# Side-chain variation in a nanobody designed against Sm protein F

The target was Sm protein F from Metakinetoplastina, a member of the Sm family, whose proteins assemble into rings on small nuclear RNAs. The site comprised an N-terminal helix, a strand near the C-terminus and the largely nonpolar surface between them.

Target sequence: MDANVPAAFLASLVGNTVHVKSKWGPVYVGTLVSCDPYMNLQLRDAVEKAKQETELGDMLLRNNNVLYIREVPKE

Starting nanobody sequence: EVQLVESGGRLVRTGGSLRLSCAASGYTVSTGNTGWFRQAPGKEREVVAAILRKGGIPWYADSVKGRFTISRDNAKNTVYLQMNSLKPEDTAVYYCARILGLDINGFFVLEYNYWGQGTQVTVSS

Co-folded model of the target and the binder:
């Protein structure tokens, strides 16, 4: 069983604006500064998207709080 | 708008080979991530293979690894799926889609609004 390359996909997102959906409901939008293969994420200029938008600055999202990460398509 | 058009599906015998094509517009396959998916009757759509924008790095589901090859032609903005050693279990409608993200379980997050119409592959015994 050869390894899949989801780590390469995560690494390709570094430097880009990402949406991170948390298990607790909020979405975090920010610049992905770093990640590891376990989906621990460091964001810069992060904004919490809930009932209102809250600027959070730098933040670390532990993988146990993450449902998914995605880029925003150009449109 | 993003548009993906699948083609090349047909009836083939077990052990046969077939190449599917996915012609993309609205995004560039060399700067986007693209995947092949399939849906058999009564089953949920599953990922088959993906090609990552950087380096063209391929990924394959375990069920097709060693038999299928994903590739792309950047000049034609087209992604291909070469299917060898086909089995009746490969019978499905095959779709391509743009991949946007990754969930915590390692599954790809897709751009649902831009599904192609699919192409039918039928593998007979």
């Amino acid at each position: 069983m050869d390894a899949n390359v989801p780590a390469a996909f995560l690494a390709s997102l570094v430097g880009n604006t990402v949406h991170v959906k948390s298990k607790w409901g909020p979405v975090y939008v920010g610049t992905l500064v770093s990640c590891d293969p376990y989906m621990n994420l460091q964001l810069r200029d992060a904004v919490e998207k809930a009932k209102q938008e809250t600027e959070l600055g730098d933040m670390l999202l532990r993988n146990n709080n993450v449902l998914y990460i995605r880029e925003v398509p150009k449109e | 708008e993003v548009q993906l058009v699948e083609s090349g599906g047909r009836l083939v015998r077990t052990g046969g080979s077939l190449r599917l094509s996915c012609a993309a517009s609205g995004y560039t396959v060399s700067t986007g991530n693209t995947g092949w998916f399939r849906q058999a009757p009564g089953k949920e759509r599953e990922v088959v293979a993906a090609i990552l924008r950087k380096g063209g790095i391929p990924w394959y589901a375990d069920s097709v690894k060693g038999r299928f090859t994903i590739s792309r032609d950047n000049a034609k903005n087209t992604v291909y799926l070469q299917m060898n050693s086909l089995k009746p279990e490969d019978t499905a409608v095959y779709y391509c889609a743009r991949i946007l993200g990754l969930d915590i379980n390692g599954f790809f997050v897709l751009e649902y609004n831009y599904w192609g119409q699919g192409t039918q592959v039928t593998v007979s015994s």

Residues were numbered sequentially along each chain, not by an antibody convention. All structures and changes in binding were computed predictions, and none was confirmed by measurement.

In the starting model, CDR3 residues L100, L102 and I104 formed backbone hydrogen bonds with E71, I69 and L67 of the target strand. CDR1 and CDR2 met the target helix at V5, A8 and F9. Each candidate was built on, and compared with, the parent sequence, meaning the best design up to that point.

## I104E and E111M

In CDR3, I104 lay against the target's M39 and N63, while E111 sat near the like-charged target residue E75. Relative to the parent sequence, I104E with E111M was predicted to bind far more weakly, and neither mutation was kept. No reliable binding geometry emerged. Placing a carboxylate beside the target's nonpolar M39 may have cost more than any relief of charge repulsion could repay.

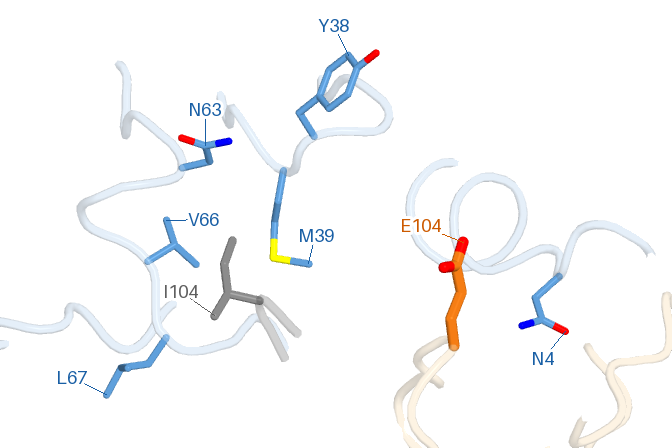
I104E overlaid on the parent pose near target M39, N63 and L67, with the old side chain gray, the new one orange and target residues blue. Throughout, dashed lines are the polar contacts of just the one model drawn; the text goes by what most predictions agree on, which may be fewer bonds.

## L100G, L102E and I104L

Along CDR3, L100 touched target P73, L102 sat among target P6, F9, L10 and M39, and I104 met target M39 and N63. With L100G, L102E and I104L, the nanobody was expected to bind far less avidly, and the parent sequence stood. The complex could not be modelled with confidence. A charge in the hydrophobic patch was a plausible cause, although glycine might also have loosened the paired backbone.

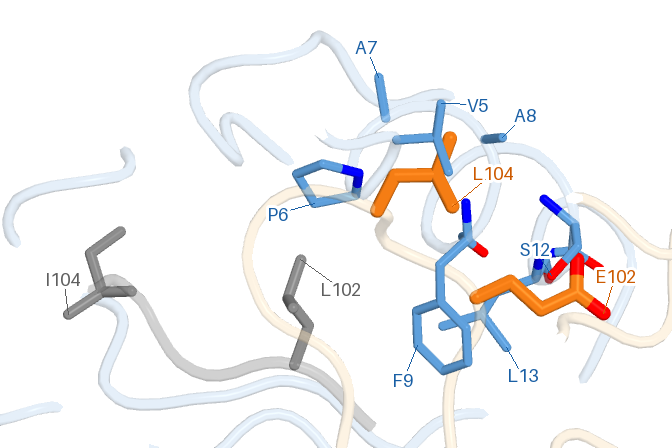
I104L and L102E overlaid on the parent pose, with target P6, F9 and L13.

## G26Y and L100I

G26 in CDR1 had no stable contact with the target, whereas L100 rested on target P73. The prediction for G26Y with L100I was essentially unchanged binding, and neither was adopted. Y26 remained unengaged, and I100 lost the proline contact but kept the backbone hydrogen bond to target E71. That bond may have mattered more than the exact shape of the side chain.

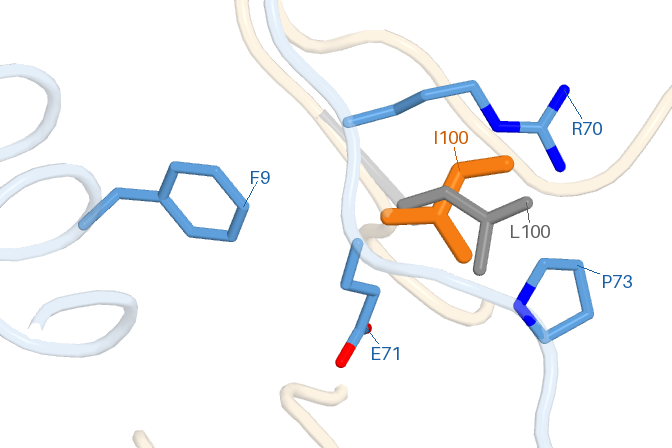
L100I beside target R70, E71 and P73.

## L102I and D103T

L102 occupied the patch formed by target P6, F9, L10 and M39, and its neighbour D103 leaned on target Y68. Given L102I and D103T, the nanobody ended up with about the same predicted binding, so the parent sequence was retained. I102 kept target P6 and F9 and the backbone bond to I69, while T103 still met target Y68. The patch apparently tolerated another aliphatic shape.

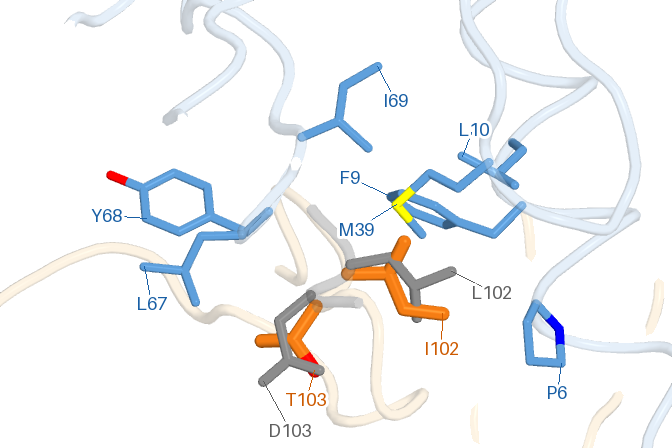
L102I and D103T with target P6, F9, M39 and Y68.

## N33L, L52W and R98I

N33 in CDR1 touched target F9, L52 in CDR2 covered target A8 and F9, and R98 in CDR3 reached target P73. The calculations indicated that N33L, L52W and R98I together strongly disfavored complex formation, and they were discarded. No dependable pose was obtained. Tryptophan may have been too bulky against the helix, but its effect could not be separated from the others.

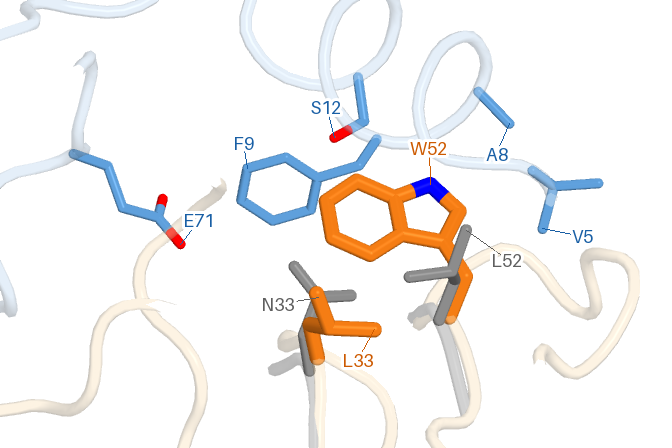
L52W and N33L overlaid on the parent pose near target A8, F9 and S12.

## R53Y, L102V and I104V

R53 in CDR2 formed a salt bridge with target E71, and both L102 and I104 touched target M39. Against the parent sequence, R53Y with L102V and I104V was computed to be roughly equivalent and was not carried forward. Y53 only grazed target N16 and E71, but both valines preserved their backbone bonds. New contacts from K54 to the target's S12 backbone and from V109 to its R70 may have offset the lost salt bridge.

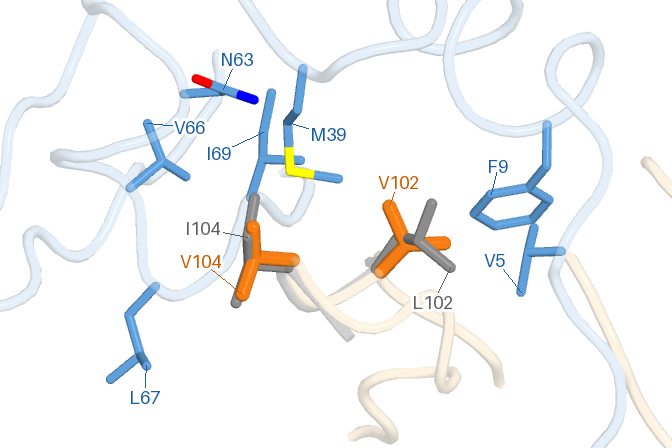
L102V and I104V with target V5, F9, M39, L67 and I69.

## L52I and I99L

L52 lay on target A8 and F9, and I99 in CDR3 touched the same aromatic ring. With L52I and I99L, the nanobody was predicted to bind far more avidly, and this candidate became the parent sequence. Both positions kept their partners, while R53, L100 and I104 gained packing against target S12, E71 and V66, respectively. Leucine and isoleucine differ only in where they branch, so the pair probably improved the fit around target F9 and let nearby residues settle.

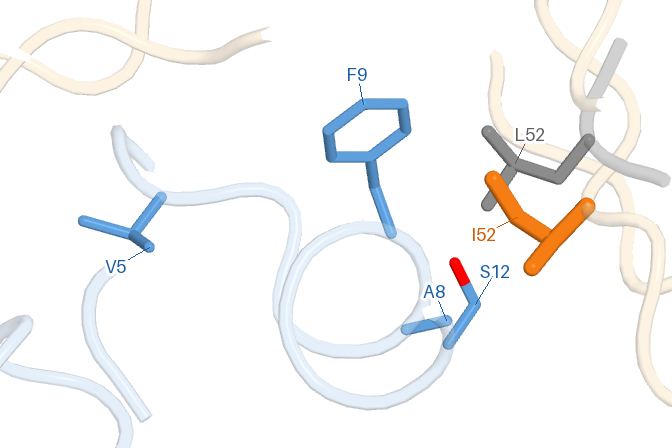
L52I against target V5, A8, F9 and S12.

## L99I, F108V and V109A

In CDR3, L99 and F108 both contacted target F9, and V109 lay on target Y68. For L99I, F108V and V109A, predicted binding fell sharply, and the candidate was set aside. I99 still reached target F9, but V108 and A109 made no lasting contact, and I104 lost its packing on target M39, N63 and V66. The shortened side chains probably left the loop less well supported, and the reversal at position 99 may have contributed.

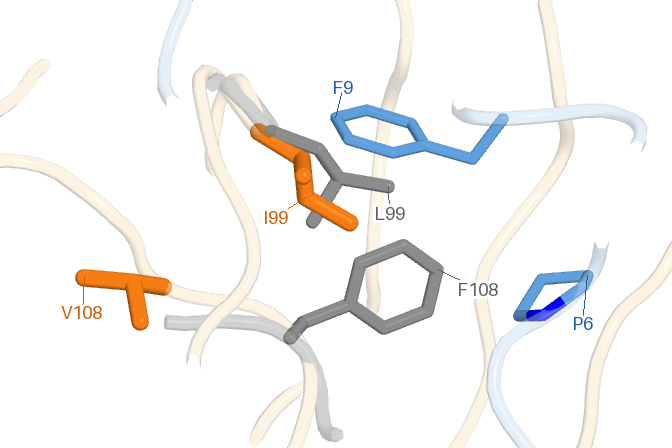
L99I and F108V near target P6 and F9.

## N33E, G106Y and Y112E

N33 touched target F9 and hydrogen-bonded to target S12. In CDR3, G106 skimmed target N4, V5 and P6, while Y112 packed against target Y68 and R70 and hydrogen-bonded to the former. With N33E, G106Y and Y112E, the nanobody ended up binding far worse in the prediction, and none was kept.

Y106 gained broad contacts around target P6, P37 and M39, and E112 formed a salt bridge with target R70. However, the hydrogen bonds of N33 and Y112 were gone, and E33 lay near the like-charged target E71. These costs may have outweighed the additions.

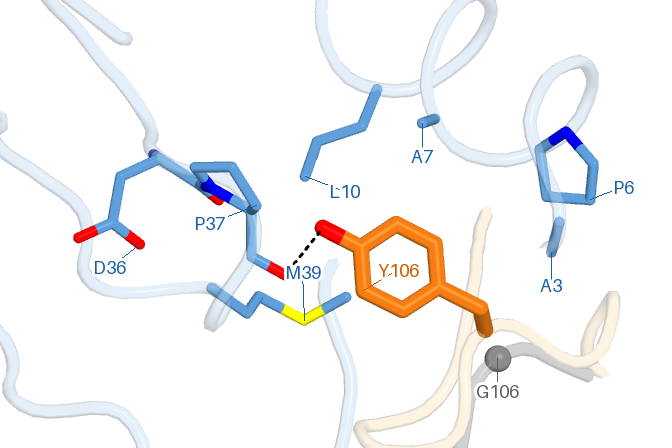
G106Y among target P6, A7, L10, D36, P37 and M39.

## G101W, L102W and F108I

G101 in CDR3 lightly contacted target F9, I69 and R70, L102 sat on target P6, F9 and M39, and F108 also met target F9. According to the calculations, G101W, L102W and F108I strongly disfavored the complex, leaving the parent sequence in place. The nanobody could not be positioned reliably. Adjacent tryptophans plausibly crowded a segment that had to approach the target strand closely.

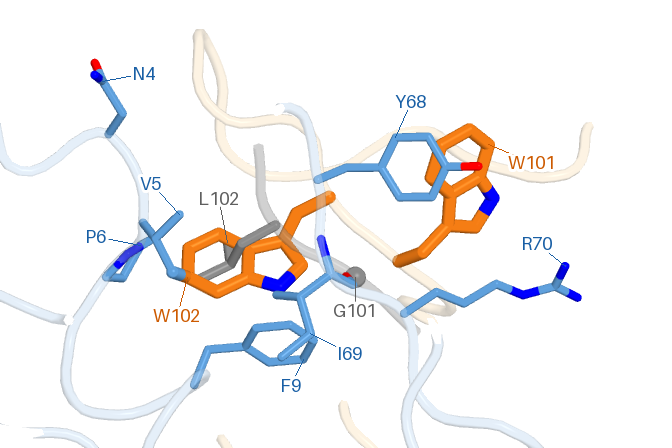
L102W and G101W overlaid on the parent pose near target P6, F9, I69 and R70.

## L99I and N105G

L99 rested against target F9, and N105 in CDR3 only brushed target N4. Compared with the parent sequence, L99I with N105G gave far weaker predicted binding and was rejected. I99 retained its contact and G105 had no stable one, while Y112 lost its hydrogen bond to target Y68 and I104 its packing on target V66. This second loss involving L99I suggested a preference for leucine, although the mutation was never isolated and glycine may have added flexibility.

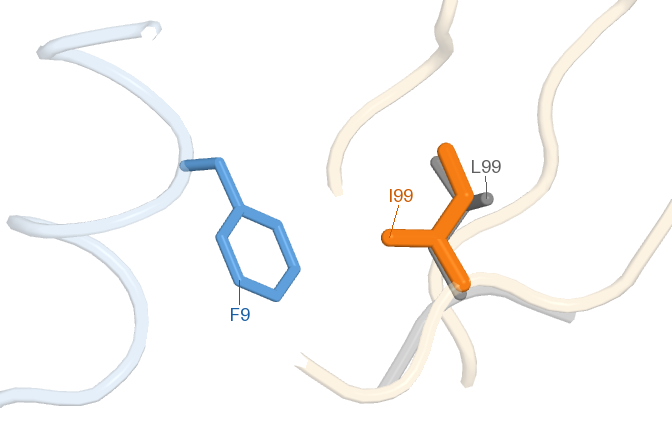
L99I beside target F9.

## P58T and G101A

P58 in CDR2 made no persistent contact, and G101 lay just within reach of target F9, I69 and R70. With P58T and G101A, the nanobody was expected to bind more avidly, and both entered the parent sequence. A101 packed against target R70, whereas T58 remained unengaged. The added methyl group may have filled a small gap and stiffened the backbone, though an indirect effect of P58T was also possible.

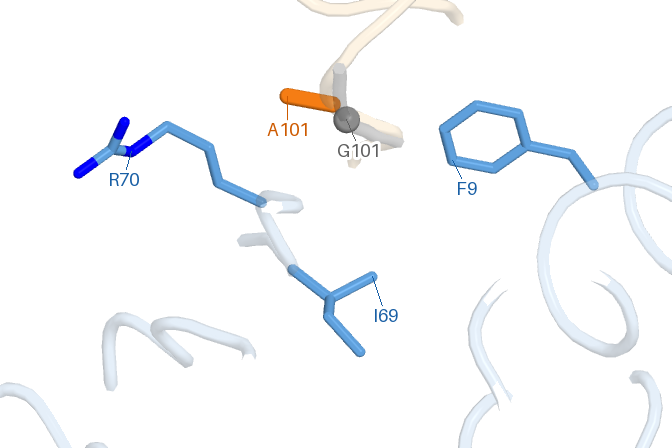
G101A with target F9, I69 and R70.

## G32A, F107R and N113A

G32 in CDR1 and F107 and N113 in CDR3 all lacked stable target contacts. For G32A, F107R and N113A, predicted binding rose, and this candidate became the parent sequence. The new residues did not engage the target either, so the contacts offered no explanation for the gain.

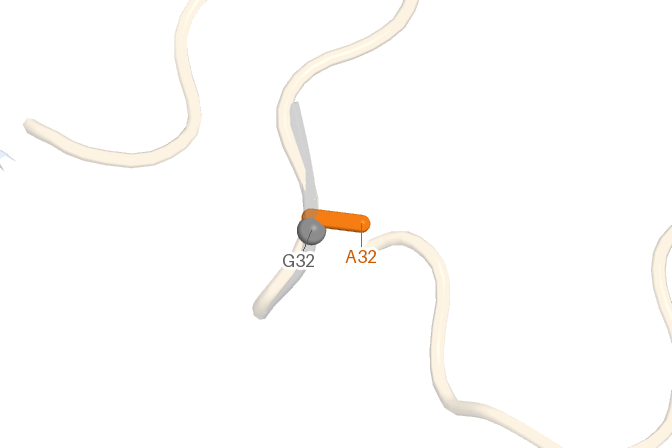
G32A, with no target residue near enough to be drawn.

## A50K and G106Y

A50 in CDR2 and G106 in CDR3 made only glancing contact with target V5 and P6, respectively. Carrying A50K and G106Y, the nanobody ended up with far worse computed binding, and both were dropped. K50 packed against target V5, and Y106 against target P6, P37 and M39, with a hydrogen bond to the P37 backbone. Meanwhile, I57 lost target A8 and V109 lost target Y68, suggesting that the added bulk disturbed existing packing.

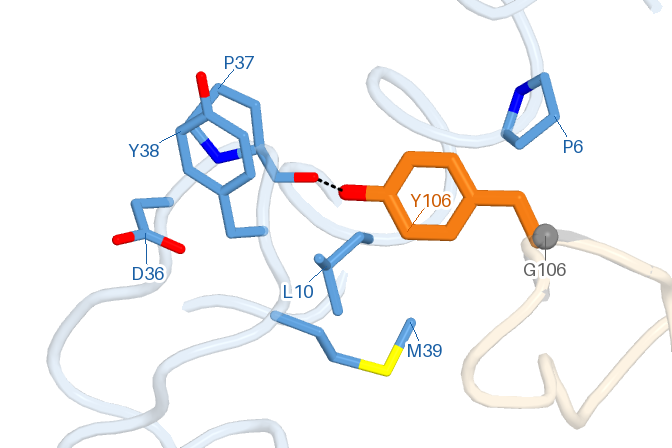
G106Y near target P6, P37 and M39.

## L99F and L100M

In this parent sequence, L99 only grazed target F9 and E71, while L100 lay against target E71 and P73. The calculations indicated that L99F with L100M strongly disfavored association, and neither was retained. F99 packed against target F9, and M100 preserved the leucine's contacts. R98 exchanged target P73 for a salt bridge with target E71, and V109 lost target Y68. The larger ring may have displaced the loop, but the local contacts did not account for so large a loss.

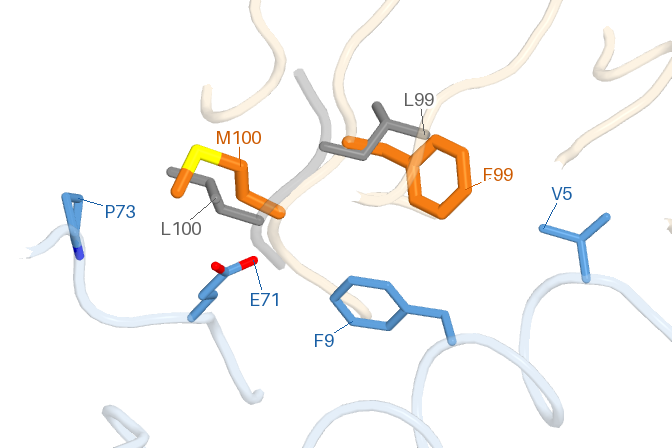
L100M and L99F with target F9, E71 and P73.

## A101L, I104F and V109E

A101 touched target R70, I104 met target M39, N63 and V66, and V109 covered target Y68. Relative to the parent sequence, A101L with I104F and V109E was modelled as a far weaker binder and was not adopted. L101 additionally reached target Y68, and F104 target L41 and I69, but E109 disengaged. The pose shifted, and packing on target A8, S12 and P73 by I57, R53 and R98 was lost. The larger side chains may have levered the nanobody out of position, and glutamate probably suited the aromatic surface poorly.

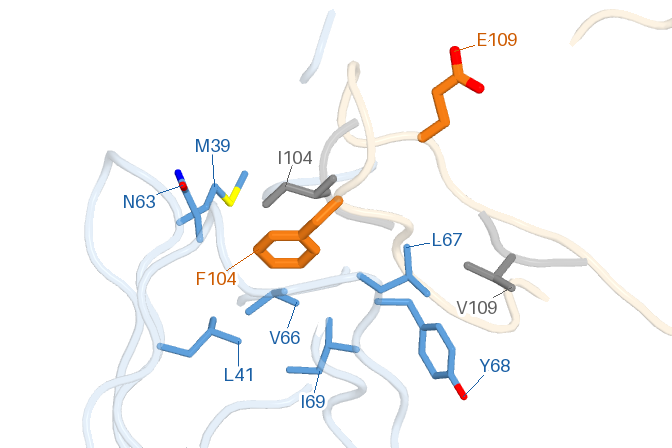
I104F and V109E with target M39, L41, N63, V66 and Y68.

## N33D and L100F

N33 contacted target F9 and hydrogen-bonded to target S12, while L100 packed against target E71 and P73. With N33D and L100F, the nanobody was expected to bind far less avidly, so the parent sequence stood. Neither D33 nor R53 hydrogen-bonded to target S12, and F100 kept its backbone bond to target E71 but lost the packing there. Aspartate lacks the amide donor of asparagine and adds negative charge, which may have disrupted this polar cluster, although L100F could have shared responsibility.

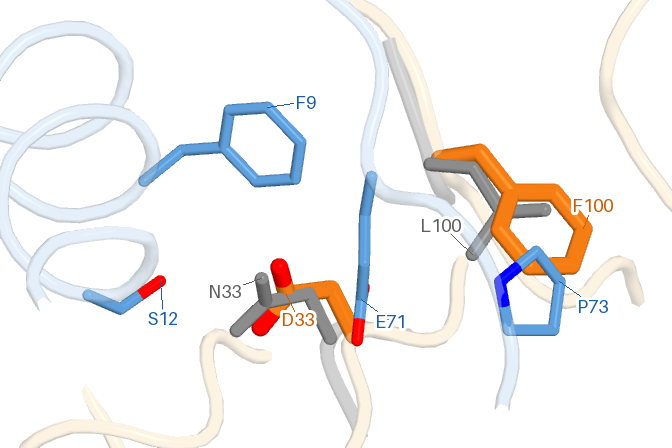
L100F and N33D with target F9, S12, E71 and P73.

## K54N, F108L and Y112F

K54 in CDR2 had no stable partner, F108 touched target V5 and F9, and Y112 lay against target Y68 and R70, hydrogen-bonding to the tyrosine. For K54N, F108L and Y112F, predicted binding went down, and the mutations were not kept. L108 reached only target F9, F112 kept its packing without the hydrogen bond, and V109 lost target Y68. Both the missing hydroxyl and the smaller residue at position 108 plausibly contributed.

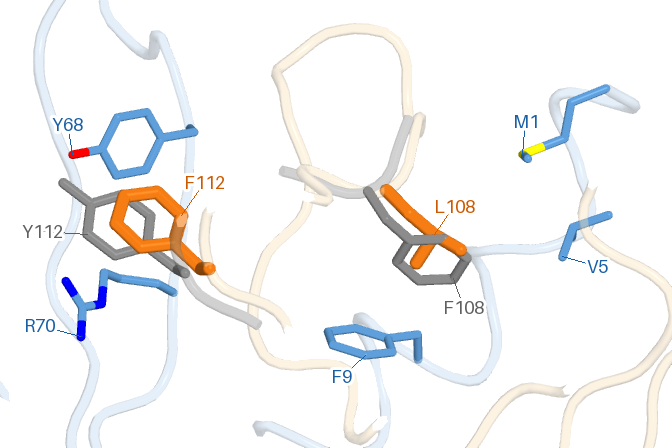
Y112F and F108L with target V5, F9, Y68 and R70.

## G32A, L52I, P58T, I99L, G101A, F107R and N113A combined

The best design overall carried these seven mutations. It had a confidently modelled interface and was predicted to bind far better than the starting nanobody.

Final sequence: EVQLVESGGRLVRTGGSLRLSCAASGYTVSTANTGWFRQAPGKEREVVAAIIRKGGITWYADSVKGRFTISRDNAKNTVYLQMNSLKPEDTAVYYCARLLALDINGRFVLEYAYWGQGTQVTVSS

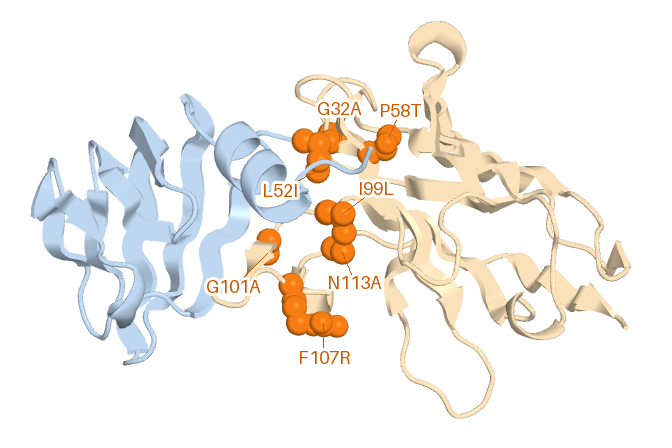
The final complex, with the target pale blue, the nanobody pale orange and side chains that differ from the start as orange spheres.

The predictions favored a CDR3 whose backbone paired with target E71, I69 and L67 through positions 100, 102 and 104. Medium-sized aliphatic side chains suited these positions: leucine or isoleucine at 100, either of those or valine at 102, and isoleucine or valine at 104. A small alanine at 101 fitted against target R70.

Around target F9 and its helix, the favored nanobody presented nonpolar I52, L99 and F108, supported by I57 and W59, while V109 and Y112 covered target Y68. Its polar contacts included the neutral amide of N33 with target S12, the hydroxyl of Y112 with target Y68, and salt bridges from R53 and framework K65 to target E71 and D2, although R53 appeared replaceable.

The predictions disfavored candidates with acidic residues at 33, 102, 104, 109 or 112, or with added bulk at 50, 52, 99, 101 or 106, as well as those with aromatic rings along the paired segment. Because mutations were always combined, these preferences remained inferences. Overall, the models favored a close fit that preserved backbone pairing and existing hydrogen bonds over larger side chains that merely touched more of the target.